# Editing an antibody Fv against a bacterial ribosome-associated protein

The target was a bacterial ribosome-associated protein, or one domain of it: MEKIIELKDEFIRLDQALKRGDLVQSGGHAKLLIQEGQVLVNGEVEYRRGKKLLAGDRISLNGQELLIK

The starting Fv had a heavy chain (HC) and a light chain (LC), each numbered sequentially: VH: EVTLKESGPALVKPTQTLTLTCTFSGFSLSESGNNLGWIRQPPGKALEWLANIYAQDAKAYNPSLKNRLTISKDTSKNQVVLTMTNMDPVDTATYYCARLVLVAFDVWGQGTMVTVSS VL: DIQMTQSPSSLSASVGDRVTITCLASEDIDDMLAWYQQKPGKAPKLLIYAASSLQSGVPSRFSGSGSGTDYTLTISSLQPEDFATYYCQQGYTLPFTFGGGTKVEIK

Folding the sequences together gives this model.
Amino acid sequence: MEKIIELKDEFIRLDQALKRGDLVQSGGHAKLLIQEGQVLVNGEVEYRRGKKLLAGDRISLNGQELLIK
Amino acid sequence: EVTLKESGPALVKPTQTLTLTCTFSGFSLSESGNNLGWIRQPPGKALEWLANIYAQDAKAYNPSLKNRLTISKDTSKNQVVLTMTNMDPVDTATYYCARLVLVAFDVWGQGTMVTVSS
Amino acid sequence: DIQMTQSPSSLSASVGDRVTITCLASEDIDDMLAWYQQKPGKAPKLLIYAASSLQSGVPSRFSGSGSGTDYTLTISSLQPEDFATYYCQQGYTLPFTFGGGTKVEIK
Repeated sequence: MEKIIELKDEFIRLDQALKRGDLVQSGGHAKLLIQEGQVLVNGEVEYRRGKKLLAGDRISLNGQELLIK
Repeated sequence: EVTLKESGPALVKPTQTLTLTCTFSGFSLSESGNNLGWIRQPPGKALEWLANIYAQDAKAYNPSLKNRLTISKDTSKNQVVLTMTNMDPVDTATYYCARLVLVAFDVWGQGTMVTVSS
Repeated sequence: DIQMTQSPSSLSASVGDRVTITCLASEDIDDMLAWYQQKPGKAPKLLIYAASSLQSGVPSRFSGSGSGTDYTLTISSLQPEDFATYYCQQGYTLPFTFGGGTKVEIK
């Protein structure tokens, strides 16, 4: 199942995208999952909670996916 | 108690493929937050990260060794296997496996020395 | 890739001295830094994670500090068993990278 996150600005932070997509309960929850290596950006493990996501980026967590548009 | 142990050949000829096995106990790679990585150390030199394998089956490789490394796990045997192709004398090193928790390696195996020589 | 520069590369100190080792990252790593101790012929041992958190079982004479790009490992009172090489490691971006090491010798 893929959710669409539409950009309001030039980018959205990874932790913010996870929260907006309802994949995490809080910024702290996002930080933990990111630092555990559970979050992929474009198929690669990402450790930076503040990674700037642009249109076209795909995020995966526990089989759930986000597409940034 | 968490333990890890590396096994594989001590001597490899140039161009051959190295296969190393990490056998571990005291944790599960099916459980989120428990991950495993491989690190090597040439004699007298600094540590170099090689690859990680994650509880959710993601993998990560050092891009300087891209296309030479393959990492896999067998959860029924508590083993992780690292394969490195086209070995060269510069790859002579002690190879370690270690548990990755968050972004640090908290428990290491004893290491296995691999010499690449004709 | 993030480069980690350790200094000094080696030092000699007396038992009881305060020893400080520094690690500079080529960019901000958001406290995602670990320190390891390695004795000759042995695997590295984790001392400090998250820049300043002491790993269980590590003596309290070891401490970590710093932020951004500049990080420090301190041994408050050097003991004979602290003869080793020390490495920092960043976990902010892949590939994980290590410093070149600091060899600590007891006078």

All structures and binding outcomes described here were computed, and none was measured.

## The loops around target Q35, E36 and G37

The first candidate was HC S32K + HC L102M. HC S32, in CDR-H1, only grazed target Q38, while HC L102, in CDR-H3, lay against the helical target residues Q35 and E36. Computed binding went up, and the candidate became the running best. The lysine rested on target Q38 and hydrogen-bonded to target N62, and the methionine added target L32 to the leucine's contacts. Longer reach probably helped, although neither edit was tested alone.

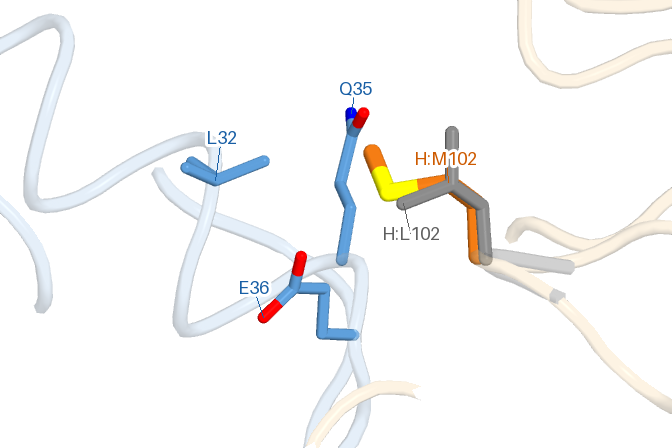
HC L102M beside target L32, Q35 and E36, with the old side chain in gray, the new one in orange and target residues in blue. Dashes in these pictures mark polar contacts in a single prediction; the text counts only contacts that most of the models share.

In HC Q56N + LC Y92Q, the CDR-H2 glutamine had been hydrogen-bonded to the backbone of target G37, and the CDR-L3 tyrosine had lain against target R48. This candidate was predicted to bind far worse and was dropped. It could not be placed reliably on the target, so its contacts were unknown. Asparagine may have been too short for the bond, and glutamine lacked the flat ring that suits an arginine neighbour.

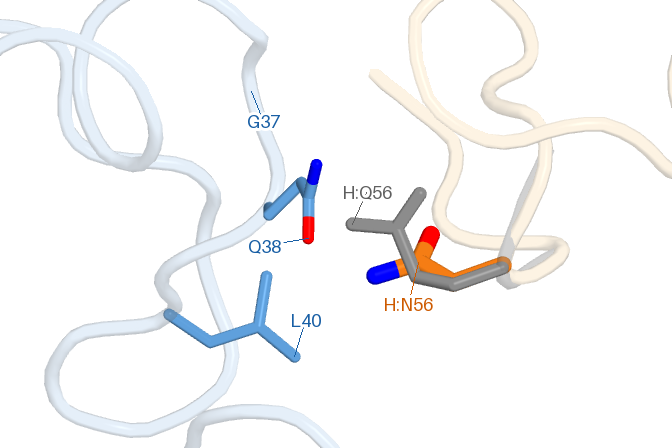
HC Q56N, overlaid on the earlier design's pose, with target G37, Q38 and L40.

HC Y54S + HC V103M changed two neighbours of target Y47. HC Y54 had hydrogen-bonded to it while covering target G37, V45 and Y47, and HC V103 had also leaned on it. Computed binding fell steeply, and neither edit was kept. No dependable bound structure emerged. Serine plausibly left a gap where the ring had been, though the longer methionine may also have fitted poorly.

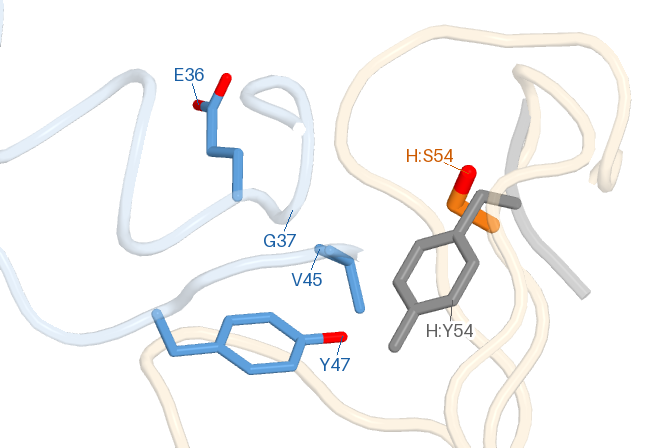
HC Y54S with target E36, G37, V45 and Y47.

Next came HC G33P + LC M32Q. The CDR-H1 glycine had brushed target E36 and Q38, and the CDR-L1 methionine had rested on target Q35 and Y47. The pair was predicted to bind better and was carried forward. Proline settled against target E36, while glutamine stayed against target Q35 and hydrogen-bonded both to it and to the backbone of target Y47. An amide could satisfy polar groups that methionine merely covered, and proline may have stiffened its loop; their shares could not be separated.

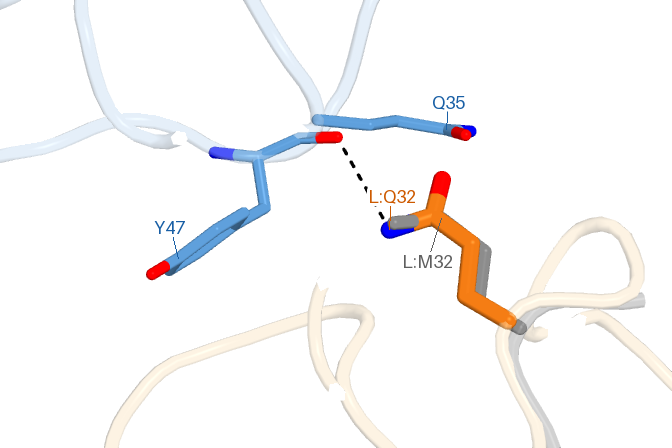
LC M32Q with target Q35 and Y47.

## CDR-H3 and CDR-L3 near target Y47

HC V103P replaced a valine that sat against target Q35 and Y47. Computed binding went down sharply, so the valine stayed. The modelled complex was too uncertain to supply contacts. Proline restricts the backbone and removes its amide hydrogen, either of which could have spoiled the approach of CDR-H3 to the target helix.

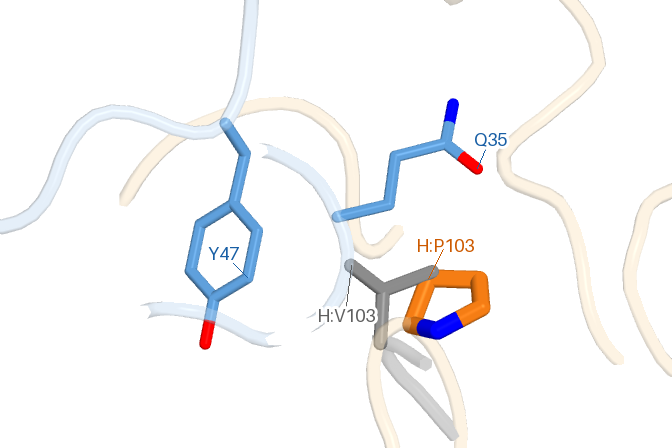
HC V103P, overlaid on the earlier design's pose, with target Q35 and Y47.

LC G91F + LC F96Y altered a glycine at the margin of target Y47 and a phenylalanine in close contact with it. The candidate was predicted to bind much worse and was set aside. Both new residues met target Y47 much as before, but LC L94 lost its contact there, and LC Q32 lost its hydrogen bond to target Q35. The added bulk probably displaced these neighbours.

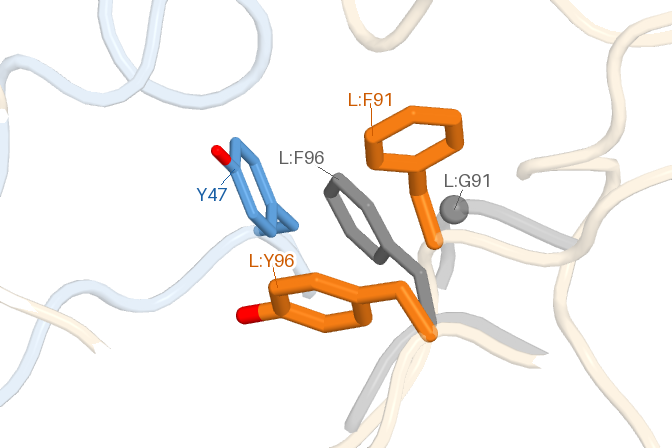
LC G91F + LC F96Y with target Y47.

HC V101R changed a CDR-H3 residue that had no persistent contact with the target. Computed binding rose, and the edit joined the running best. The arginine made no lasting contact either, but HC V103 gained a backbone-to-backbone hydrogen bond with target Q35, while HC M102 ceased to rest on that residue. The benefit therefore seemed indirect, perhaps arising from a shift in the loop.

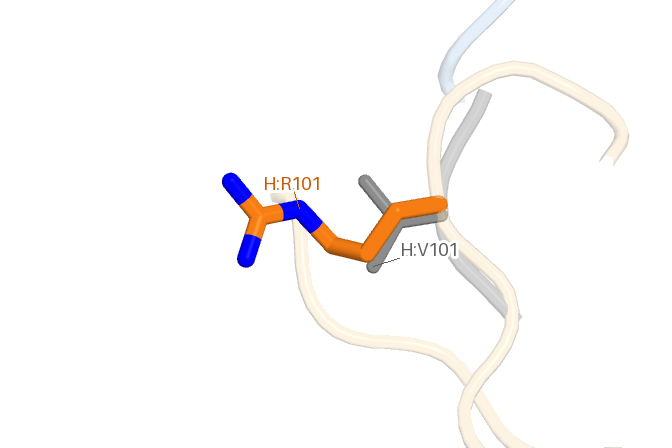
HC V101R, with no target residue near enough to be drawn.

## The flanks at target E36, L40 and R48

In HC P33R + LC G91V, the proline had lain against target E36 and the glycine had skimmed target Y47. Computed binding went down, leaving the running best unchanged. The new residues made similar contacts, but HC V103 lost its backbone bond to target Q35, and LC Q32 no longer pressed against that residue. Any attraction between arginine and the acidic target E36 apparently failed to offset this disturbance.

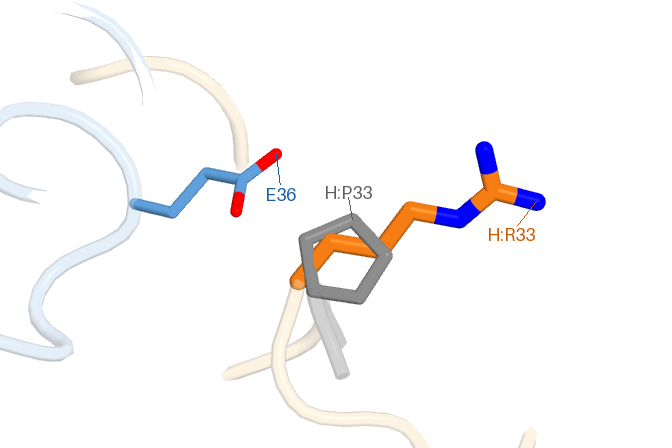
HC P33R with target E36.

HC A58F + LC Q32S enlarged an alanine that lightly touched target L40 and V45, and shortened the glutamine bonded to target Q35 and Y47. Predicted to bind worse, it was not retained. Phenylalanine covered target Q38, L40 and V45, and HC M102 regained target Q35. Serine, however, scarcely reached target Q35, and the bonds from HC Q56 and HC V103 to the target backbone disappeared. The lost hydrogen bonds likely outweighed the extra packing.

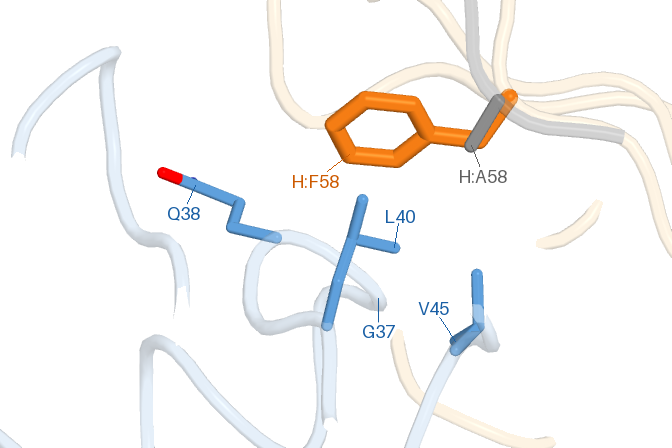
HC A58F with target G37, Q38, L40 and V45.

HC L100M + LC Y92E replaced a leucine in faint contact with target Y47 and the tyrosine lying on target R48. The result was a large drop in computed binding, and both edits were discarded. Methionine remained marginal and glutamate still met target R48, but LC T93 lost that arginine. The bonds from HC V103 to target Q35 and from LC Q32 to target Y47 also went. An opposite charge seemed no substitute for the ring, although the methionine may have shared the blame.

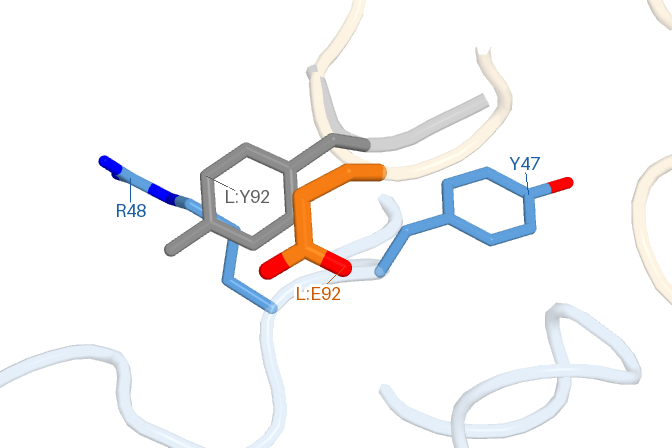
LC Y92E with target Y47 and R48.

## CDR-H1 and the surroundings of target Q35

HC P33E + LC Q32F exchanged the proline on target E36 and the glutamine that bridged target Q35 and the Y47 backbone. This candidate was predicted to bind far worse and went no further. Its position on the target was unresolved. Phenylalanine could not make the glutamine's hydrogen bonds, and glutamate may have been repelled by target E36.

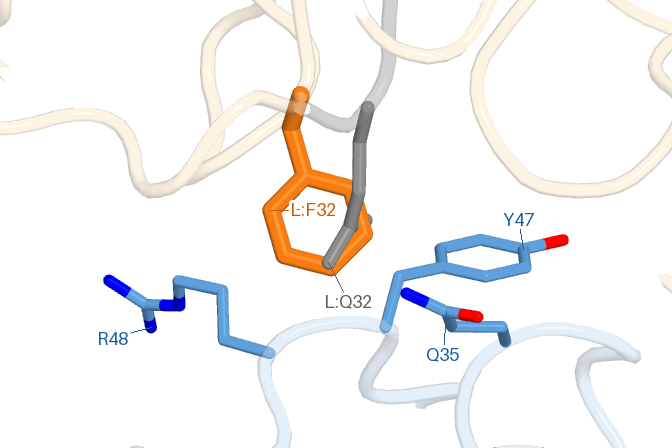
LC Q32F with target Q35, Y47 and R48.

In HC K32H + LC Y92M, the lysine had engaged target Q38 and N62, and the tyrosine target R48. Computed binding dropped markedly, and the running best stood. Histidine kept target Q38 but not the bond to N62, methionine only grazed target Y47 and R48, and HC V103 lost its backbone bond. Shorter reach at one site and a missing aromatic face at the other were both plausible causes.

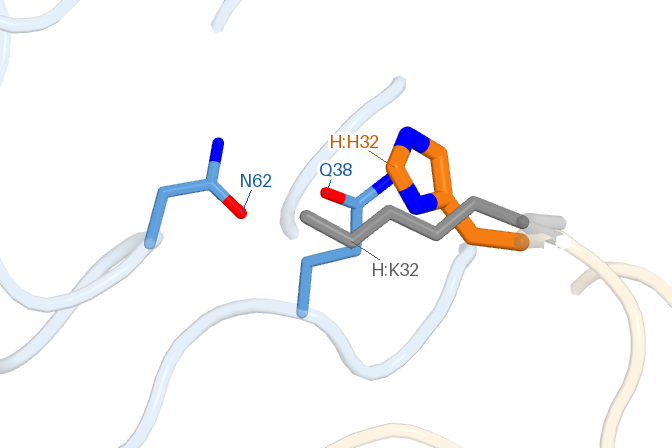
HC K32H with target Q38 and N62.

LC G91D altered only the glycine at the edge of target Y47. It was predicted to bind much worse, and glycine was retained. Aspartate made the same slight contact, while LC Q32 lost both its packing and its hydrogen bond with target Q35. Phenylalanine and valine here had also been accompanied by a weakened LC Q32 contact, suggesting that there was little room for a side chain, charged or not.

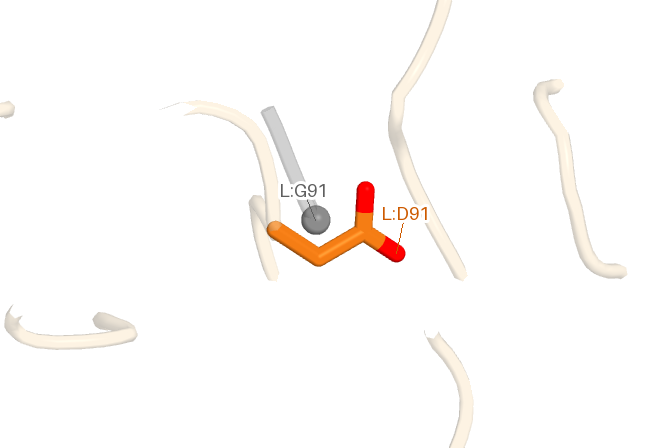
LC G91D, with no target residue near enough to be drawn.

HC K32N + HC V103H replaced the lysine spanning target Q38 and N62 and the valine that lay on target Q35 and Y47 and bonded to the Q35 backbone. Computed binding fell a long way, and the pair was rejected. Asparagine held no stable contact, and histidine only brushed the valine's partners. HC M102 also lost target L32, and LC Q32 its bond to target Y47. Asparagine was probably too short, and histidine perhaps too bulky.

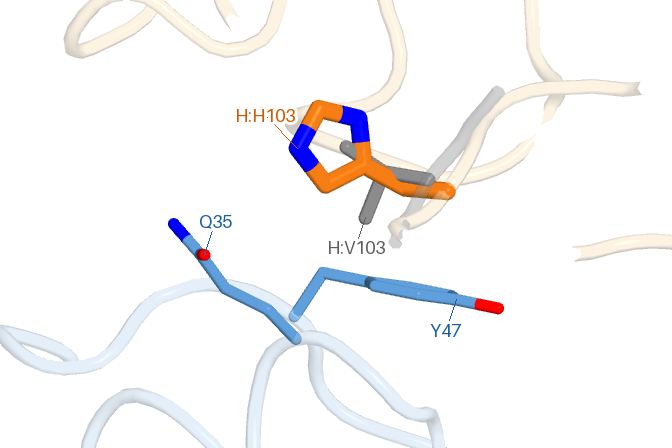
HC V103H with target Q35 and Y47.

## The target loops at G37 and Y47

HC Q56S shortened the glutamine hydrogen-bonded to the backbone of target G37. Computed binding was essentially unchanged, and the running best kept its glutamine. Serine made no consistent contact, so the bond appeared to be worth little, perhaps because water could replace it. In hindsight, this pointed to LC Y92Q as the likelier liability in HC Q56N + LC Y92Q, without proving it.

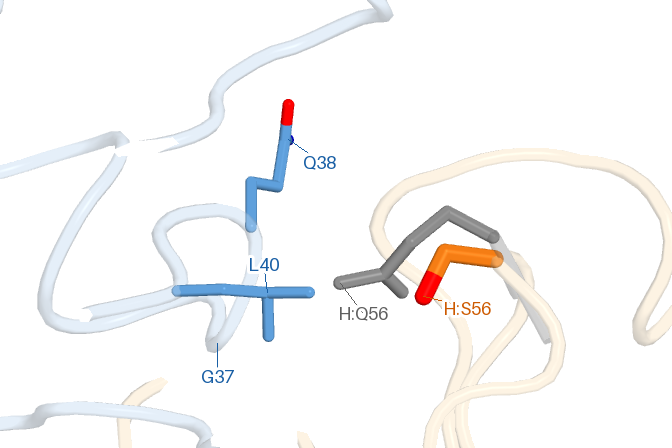
HC Q56S with target G37, Q38 and L40.

HC L100Y + LC F96V changed the leucine that skimmed target Y47 and the phenylalanine set against it. The candidate was predicted to bind far worse and was not adopted. The new tyrosine lay against target Y47, but the valine lost touch with the target. Also lost were the bonds from HC V103 to target Q35 and from LC Q32 to target Y47, along with the contact of LC T93 with target R48. A ring supplied from the HC side apparently could not stand in for the LC ring, and may itself have crowded the site.

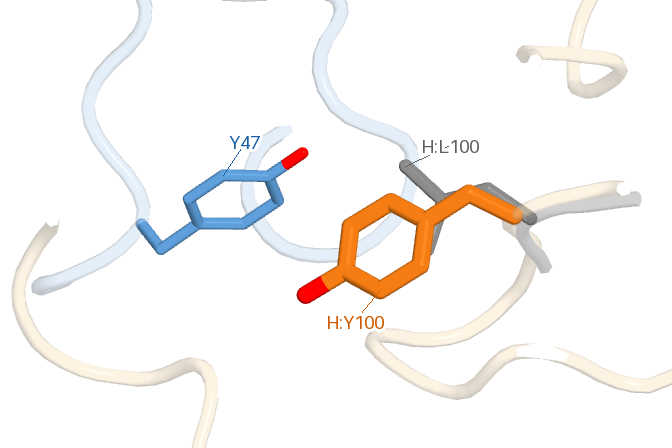
HC L100Y with target Y47.

## The interface as a whole

The best design was the one completed by HC V101R. It carried HC S32K + HC G33P + HC V101R + HC L102M + LC M32Q, had a confidently modelled interface, and was predicted to bind far better than the start.

Its sequence was: VH: EVTLKESGPALVKPTQTLTLTCTFSGFSLSEKPNNLGWIRQPPGKALEWLANIYAQDAKAYNPSLKNRLTISKDTSKNQVVLTMTNMDPVDTATYYCARLRMVAFDVWGQGTMVTVSS VL: DIQMTQSPSSLSASVGDRVTITCLASEDIDDQLAWYQQKPGKAPKLLIYAASSLQSGVPSRFSGSGSGTDYTLTISSLQPEDFATYYCQQGYTLPFTFGGGTKVEIK

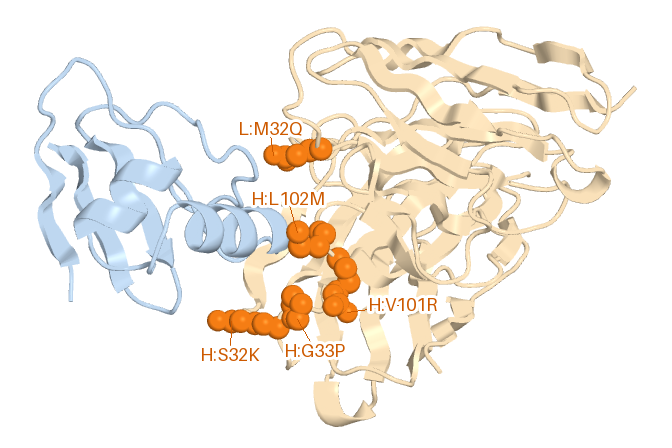
The whole final complex, with the target in pale blue, the binder in pale orange and side chains that differ from the start as orange spheres.

The predictions favored a binder centred on target Q35 and Y47. Target Y47 suited aromatic and compact hydrophobic neighbours, supplied by HC Y54, HC V103, LC L94 and LC F96. Target Q35 suited hydrogen bonds from a long amide at LC 32 and from the backbone of HC V103, the latter apparently helped by arginine at HC 101.

Around this centre, the favored design placed LC Y92 and LC T93 on target R48, a long hydrogen-bond donor at HC 32 towards target N62, and a flexible hydrophobe at HC 102 on target L32. HC P33 lay against target E36, whose backbone was bonded to HC N35. Most of these preferences rested on paired edits, and HC N35, LC T93 and LC L94 were never varied. HC 56 tolerated serine.

The predictions argued most directly against proline at HC 103 and aspartate at LC 91, where only glycine fared well. Paired edits also discouraged removing the rings at HC 54, LC 92 and LC 96, enlarging HC V103, or replacing LC Q32. Extra packing did not raise computed binding when it came with the loss of hydrogen bonds to target Q35 and Y47.